# Designing a minibinder against a YokE-like PH domain

The target is a YokE-like PH domain-containing protein from Bacillota. Its binding site combines strands bearing aromatic residues and lysines with loops offering aliphatic side chains, hydroxyls and backbone groups.

Target sequence, possibly one domain of the protein: MALTMNEESKNLELKKLLLEHEKYKATTWGTIVFCTPKLLSYAVDTEKRPKIGTSSIYCYIGLTQANLNIVTLHSLDVTRVTGTFRIPLKDIQQAFVKKGVLKSSITIDFGNEKCKFLWFNEATGTDMRNQRLSVRRICEYFKKCFDS

Starting design, a helical minibinder of 91 residues: SVEEVLKGYEKRYQAKQKEIEEAGNLPQLARNLKKIYERGLEIVKKYGLSDEEFAEDVALLYEQLVPPNMTEKQVDEQLDKVEEIVKKALQ

Backbone model:
Amino acid sequence: MALTMNEESKNLELKKLLLEHEKYKATTWGTIVFCTPKLLSYAVDTEKRPKIGTSSIYCYIGLTQANLNIVTLHSLDVTRVTGTFRIPLKDIQQAFVKKGVLKSSITIDFGNEKCKFLWFNEATGTDMRNQRLSVRRICEYFKKCFDS
Amino acid sequence: SVEEVLKGYEKRYQAKQKEIEEAGNLPQLARNLKKIYERGLEIVKKYGLSDEEFAEDVALLYEQLVPPNMTEKQVDEQLDKVEEIVKKALQ
């Protein structure tokens, strides 16, 4: 077995969150740097709650036409899913996109509450493919649609 | 400042270290985390990183290595890959 997170696991877990007739425009792995409790209101499985603490939360992140889907992973065992979330894009008021040499980040604003996601432009510690292109697609979408 | 970046990096490392300690029976993970953290500090010094934003990016890049379920050999290989990424970004 190769690395702890991989292309198959990403695709499998994100596929579970697709609604009927939905397709992913991009799928990535990344981290939640911080978020407010608002994220918990978007939980698909309300019996699973990731711990939002001082450590970054590893996740798979997928963008569809209507939703931003997130699968959070256990910080000490990234083969274990700790939560699943579907954020309707229509609920997003603003997003601040920052693209750097090594990383990209998006801060999503739900009004008085925010969540920040961070991607590295390369897939390190994983065997995932197309991370750079997928991160770019997500960032370009958010910049065009929500960022002024 | 780079000093503030390194303090944040150390604080996040220490928080993760406590999480591992509280979980118990994870000595390989603890060793891997320490190695990754120390390598990140070394890279900031080795390449004389003085730009705050870039130093933070480098620190976060090392933090995103996922040591759970990795052998020490796999960690070593990923640390070398991360260093190559940093070197290319400095060109």

All structures and binding effects described here are computed, and none is measured in a laboratory. Each variant is made from, and compared with, the best design so far, called the incumbent.

## 1. Q78I

What happens when isoleucine replaces Q78 in the binder's helix 4?

Prediction: Q78I underperforms in silico. The glutamine rests against target G125 and hydrogen-bonds to its backbone, whereas the variant cannot be placed reliably. Isoleucine's side chain cannot form that bond, which may explain the loss. The starting design remains the incumbent.

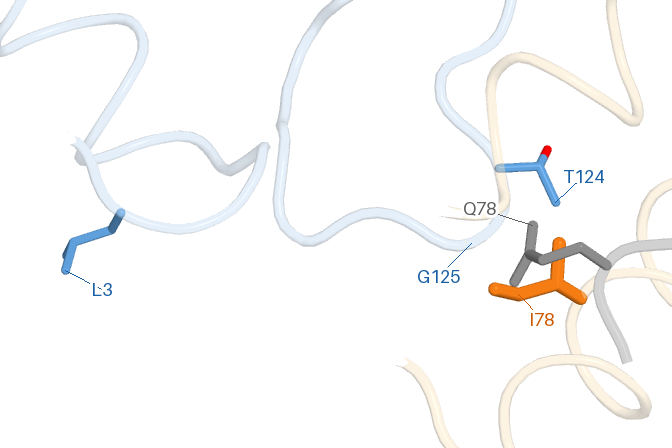
Q78I beside target L3, T124 and G125, with the old side chain gray, the new one orange and target residues blue. These views use one predicted model apiece and draw its polar contacts as dashes; the description keeps to bonds found in a majority of the models.

## 2. D57E and Q78K

How does the binder fare with D57E in helix 3 and Q78K in helix 4?

Prediction: Computed binding goes down sharply, and both mutations are dropped. Binder D57 lies against target L102 and forms a salt bridge with K103, while binder Q78 holds target G125. The variant's binding mode is uncertain. Glutamate may be too long for the bridge, or lysine a poor substitute for the amide, but their effects are not separated.

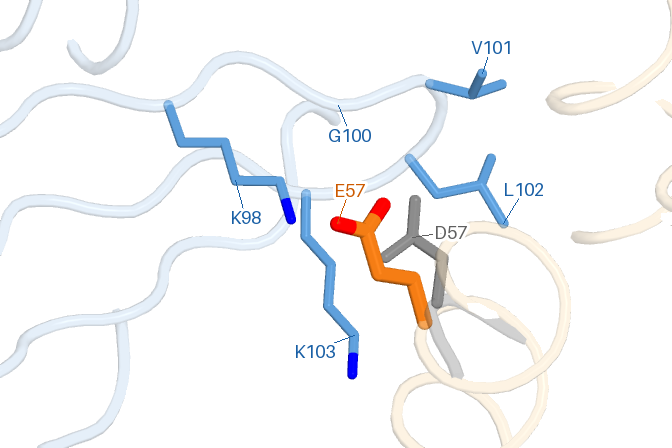
D57E near target K98, V101, L102 and K103.

## 3. E63N and V66T

What follows from E63N and V66T, both in helix 3?

Prediction: The pair makes a far poorer predicted binder and is discarded. Binder E63 hydrogen-bonds to target Y58 through its backbone, and V66 only grazes that ring. No dependable arrangement emerges for the variant. Asparagine retains the same backbone, so these contacts do not explain the drop.

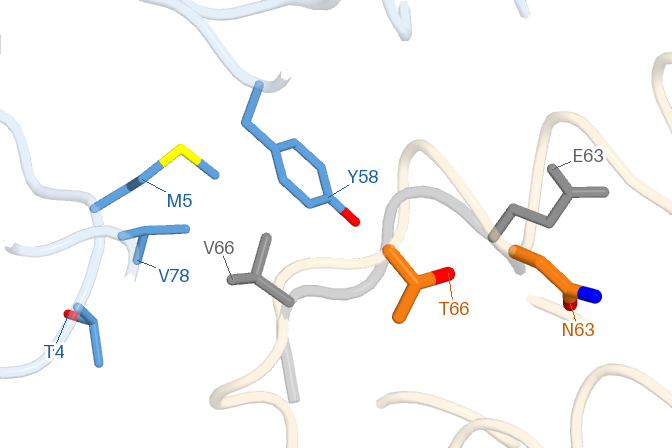
E63N and V66T with target T4, M5, Y58 and V78.

## 4. K16S and L29M

What if K16S in helix 1 is combined with L29M in helix 2?

Prediction: Predicted affinity falls steeply, so the incumbent stays. Both original residues engage one target loop: binder K16 hydrogen-bonds to the backbone of S75, and binder L29 nestles against L76. The variant has no trustworthy placement. Serine's short reach or methionine's different shape could each loosen this hold.

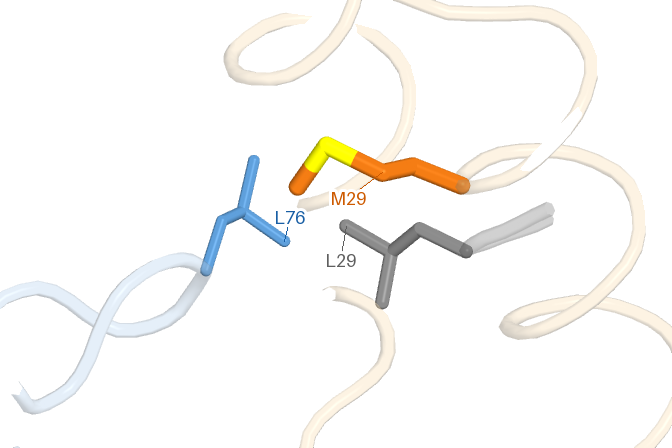
L29M next to target L76.

## 5. K16S

What does K16S do alone, with binder L29 intact?

Prediction: K16S is far inferior by the score and is not kept. The complex is again uncertain, perhaps because serine cannot span the distance to target S75 as lysine does. This mutation suffices for a large loss, leaving the effect of L29M unknown.

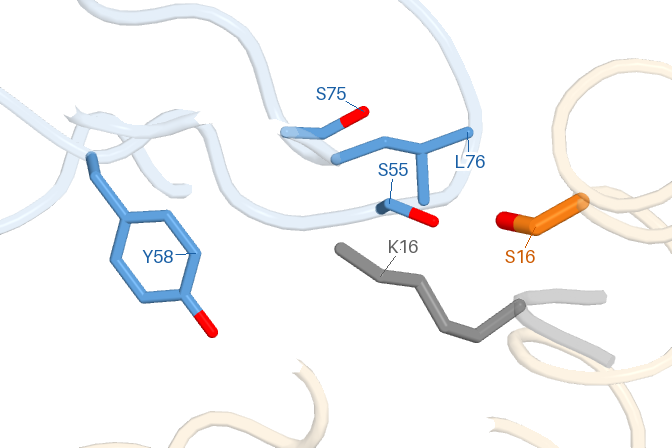
K16S laid onto the earlier design's pose, with target S55, Y58, S75 and L76.

## 6. I85H

How does histidine compare with I85 in the binder's helix 4?

Prediction: Computed binding is about unchanged with I85H. Isoleucine contacts target E122, and histidine keeps that contact while also reaching L102. The position seems to tolerate a polar ring, but the added contact brings no clear benefit, so the incumbent keeps I85.

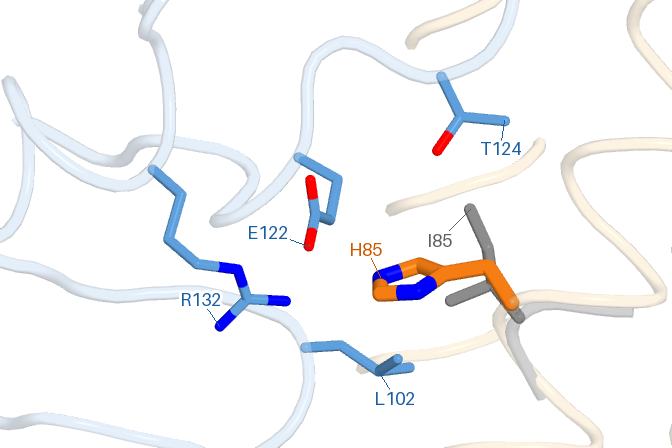
I85H among target L102, E122, T124 and R132.

## 7. A15L and K16E

What comes of A15L together with the charge reversal K16E in helix 1?

Prediction: This variant underperforms heavily in silico and is set aside. Binder A15 has no lasting target contact, while K16 bonds to the backbone of target S75. The new contacts cannot be assigned reliably. Like the serine result, this fits a need for a long hydrogen-bond donor at 16, though the leucine may contribute.

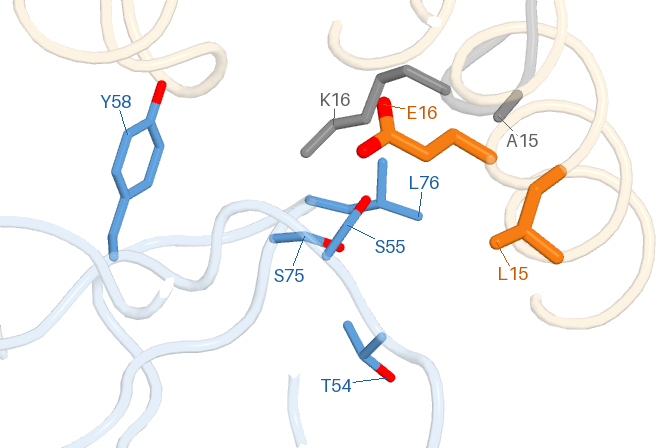
A15L and K16E near target T54, S55, S75 and L76.

## 8. V58F and Q64H

How does helix 3 respond to two rings, V58F and Q64H?

Prediction: Predicted affinity falls a long way, and neither is retained. Binder V58 just brushes target L102. Binder Q64 sits against target W29, T31 and F120, hydrogen-bonding to T31. The variant finds no convincing fit. Phenylalanine might crowd its surroundings, or histidine might miss the contacts a flexible glutamine makes.

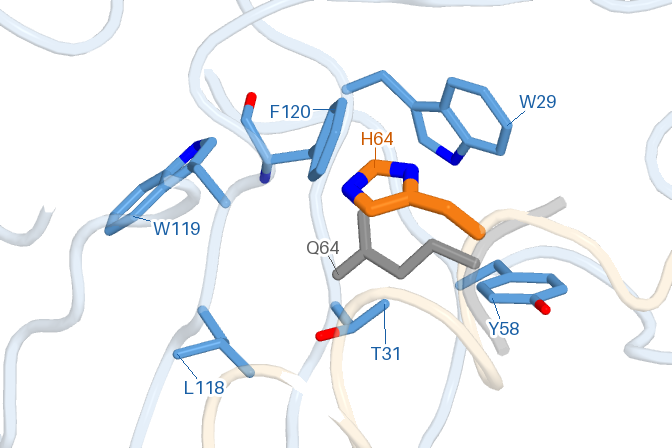
Q64H with target W29, T31, Y58 and F120.

## 9. P68Q

What happens when P68, in the binder's loop between helices 3 and 4, becomes glutamine?

Prediction: P68Q outperforms the incumbent in silico by a wide margin and replaces it. Proline leans on target L76, whereas glutamine meets M5 and G125. Binder P67 now settles against target Y58 and L76. Binder Q64 gains a hydrogen bond to target T124 and gives up contact with F120. Removing proline's backbone constraint plausibly lets the loop reseat, so the benefit may extend beyond the new side chain.

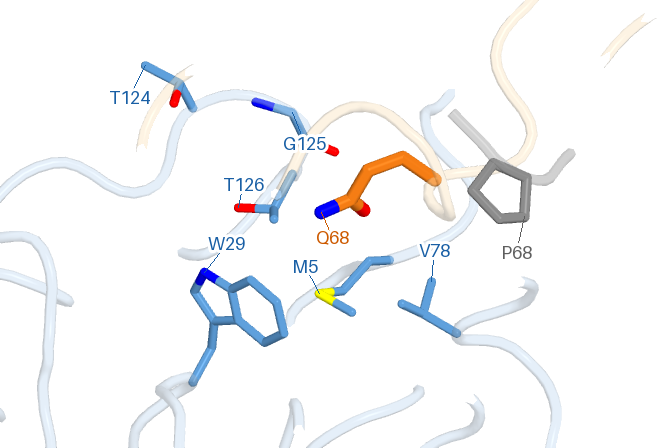
P68Q, with the old binder laid onto the new pose, near target M5, V78, T124 and G125.

## 10. L60I

Does it matter if L60 in the binder's helix 3 becomes its isomer, isoleucine?

Prediction: L60I is a poorer predicted binder, so leucine stays. Both side chains contact target F120, but the hydrogen bond from binder N69 to target D77 disappears. Isoleucine branches closer to the backbone and may fit the helix or the aromatic ring less well, although the contacts do not establish a cause.

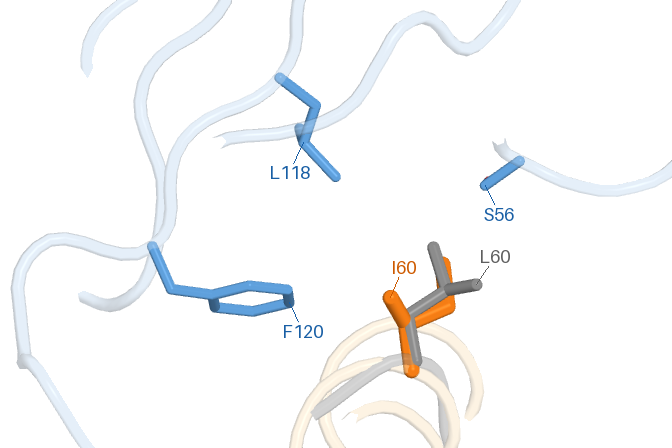
L60I facing target S56, L118 and F120.

## 11. A55L and Q64R

What is the effect of A55L and Q64R, both in helix 3?

Prediction: Predicted affinity rises, and this variant becomes the incumbent. Neither alanine nor leucine at 55 touches the target consistently. Binder Q64 contacts target Y58 and hydrogen-bonds to T124. Arginine keeps both partners, adds packing with target W29 and F120, and bonds to the backbone of E122. Elsewhere, binder E53 gains a salt bridge to target K103. The bond from binder N69 to target D77 is lost here too, so it appears dispensable.

Arginine's flat, charged tip suits aromatic rings and can also donate hydrogen bonds. That offers a plausible explanation, but neither mutation is tested alone, and the gain belongs to the pair.

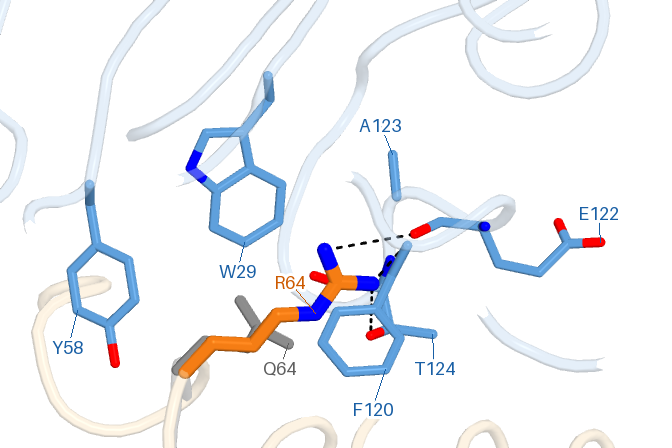
Q64R among target W29, Y58, F120, E122 and T124.

## 12. A15Y

What does a tyrosine do in place of A15 in the binder's helix 1?

Prediction: With A15Y, computed binding goes down markedly, and alanine stays. Unlike alanine, tyrosine reaches the target, touching T54 and S55 and hydrogen-bonding to T54. The backbone of binder E63 also gains a bond to target Y58. However, three binder-to-target links vanish: the E53 salt bridge to K103, the P67 backbone bond to V78, and the Q68 contact with G125. The bulky ring may win its contacts by shifting the binder away from more useful ones.

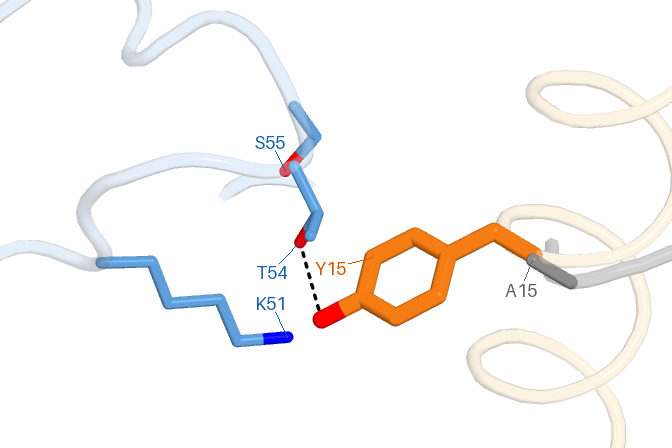
A15Y beside target K51, T54 and S55.

## 13. E63A

What if the binder's E63 in helix 3 is trimmed to alanine?

Prediction: E63A is far inferior by the score and is rejected. In the incumbent, glutamate only skims target Y58, yet without it the binder cannot be positioned reliably. Direct contacts do not account for this. Both replacements tried at 63 remove a negative charge, so an electrostatic or structural role is possible.

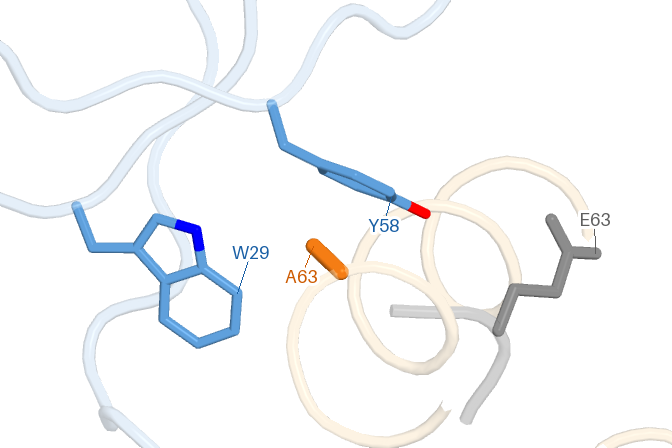
E63A laid onto the earlier design's pose, with target W29 and Y58.

## 14. E53R and P67M

How do E53R in helix 3 and P67M in the following loop change things?

Prediction: Together they give a much poorer predicted binder, and the incumbent stands. Binder E53 forms salt bridges with target K98 and K103, while arginine makes no lasting contact, as might be expected beside like charges. Binder P67 fits against target Y58, L76 and V78 and shares a backbone hydrogen bond with V78, whereas methionine merely grazes V78. Binder Q68 also loses target G125. Either mutation could be responsible.

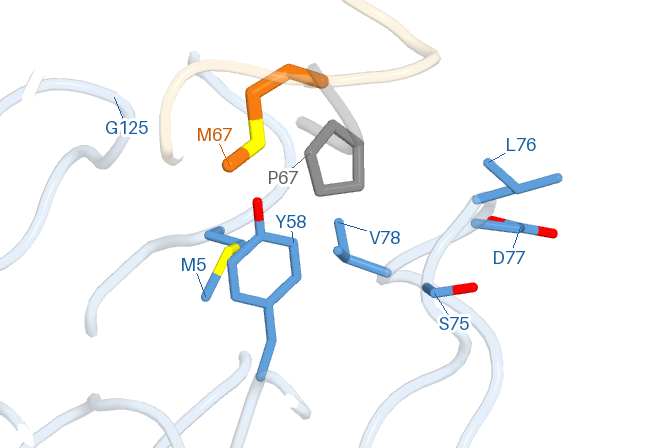
P67M near target Y58, L76, D77 and V78.

## 15. A89D

What results from placing aspartate at binder A89, near the end of helix 4?

Prediction: Predicted affinity falls sharply, so A89D is left behind. Alanine lightly touches target V101 and L102, and aspartate brushes only V101. Binder L65 loses target T124, and binder Q68 and Q78 lose their packing with G125. New binder-to-target contacts appear: Q68 to the G125 backbone, Q78 to L3 and I85 to T124. A charge beside the hydrophobic loop may push the binder into a less favorable seat.

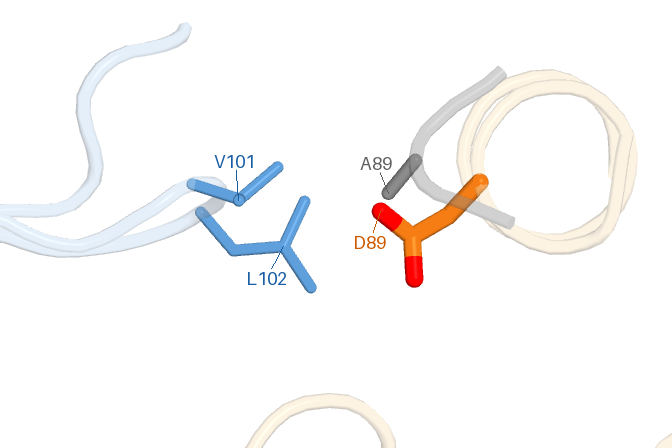
A89D next to target V101 and L102.

## 16. L65V and V66I

What happens with L65V and V66I at the end of helix 3?

Prediction: The variant underperforms severely in silico and is not carried forward. Binder L65 rests on target T124, while V66 has no persistent target contact in the incumbent. The new complex is too uncertain to read. Valine may fall short of T124, or isoleucine may disturb the binder's own packing.

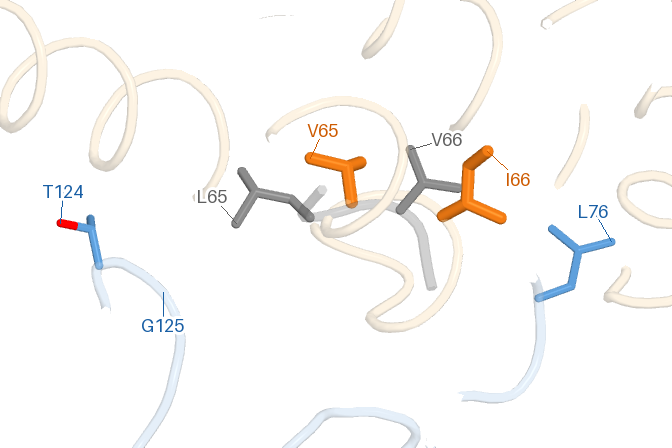
L65V and V66I with target L76, T124 and G125.

## 17. V58M

How does methionine compare with V58 in the binder's helix 3?

Prediction: Computed binding goes down greatly with V58M, and valine is retained. Either residue makes only glancing contact with target L102. Farther away, binder L65 and V82 lose target T124, and binder Q68 loses its packing with G125. Hydrogen bonds appear from binder E63 to target Y58 and from binder Q68 to the backbones of target M5 and G125, but apparently do not compensate. A larger residue at 58 may displace the helices, which would also fit the variant containing V58F.

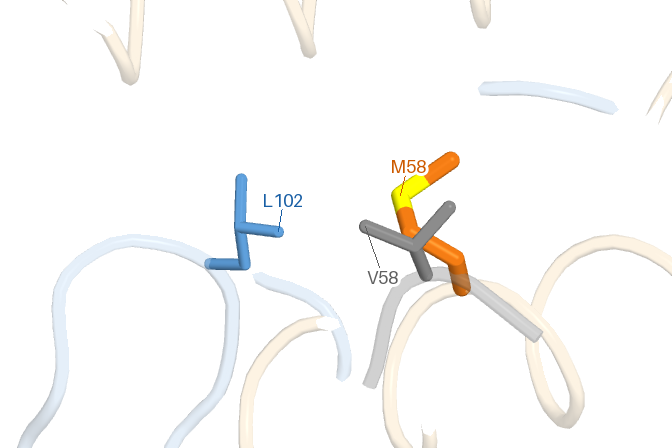
V58M beside target L102.

## The resulting design and its lessons

The best design carries A55L, Q64R and P68Q and is a far better predicted binder than the start.

Final sequence: SVEEVLKGYEKRYQAKQKEIEEAGNLPQLARNLKKIYERGLEIVKKYGLSDEEFLEDVALLYERLVPQNMTEKQVDEQLDKVEEIVKKALQ

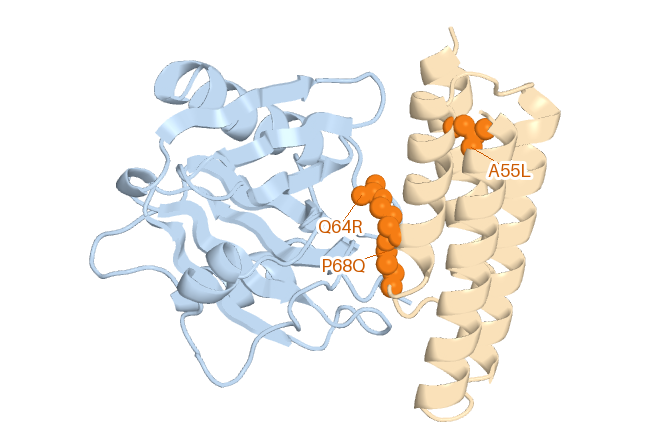
The whole final complex, with the target pale blue, the binder pale orange and side chains that differ from the start as orange spheres.

The predictions favor an interface centered on binder helix 3 and the loop after it. Acidic residues at 53 and 57 meet target K98 and K103, phenylalanine at 54 covers L102, and leucines at 60 and 61 meet F120. Arginine at 64, tested only alongside leucine at 55, spans target W29, Y58 and F120 while bonding to E122 and T124. In the loop, the favored pairing is proline at 67, against target Y58, L76 and V78, with glutamine at 68.

Around this center, the models favor hydrophobic binder residues L65 and V82 against target T124, and an amide at 78 for the backbone of G125. Binder E19 and L29 hold target S75 and L76, while binder M70 and Q74 reach the target's N terminus. Binder K16 and E63 appear worth keeping, although neither is a main contact in the final model. Position 85 accepts isoleucine or histidine in the starting design.

The predictions argue against bulk at binder positions 15 and 58, isoleucine at 60 and a negative charge at 89. They also disfavor new contacts at the rim that come at the expense of the central packing and salt bridges.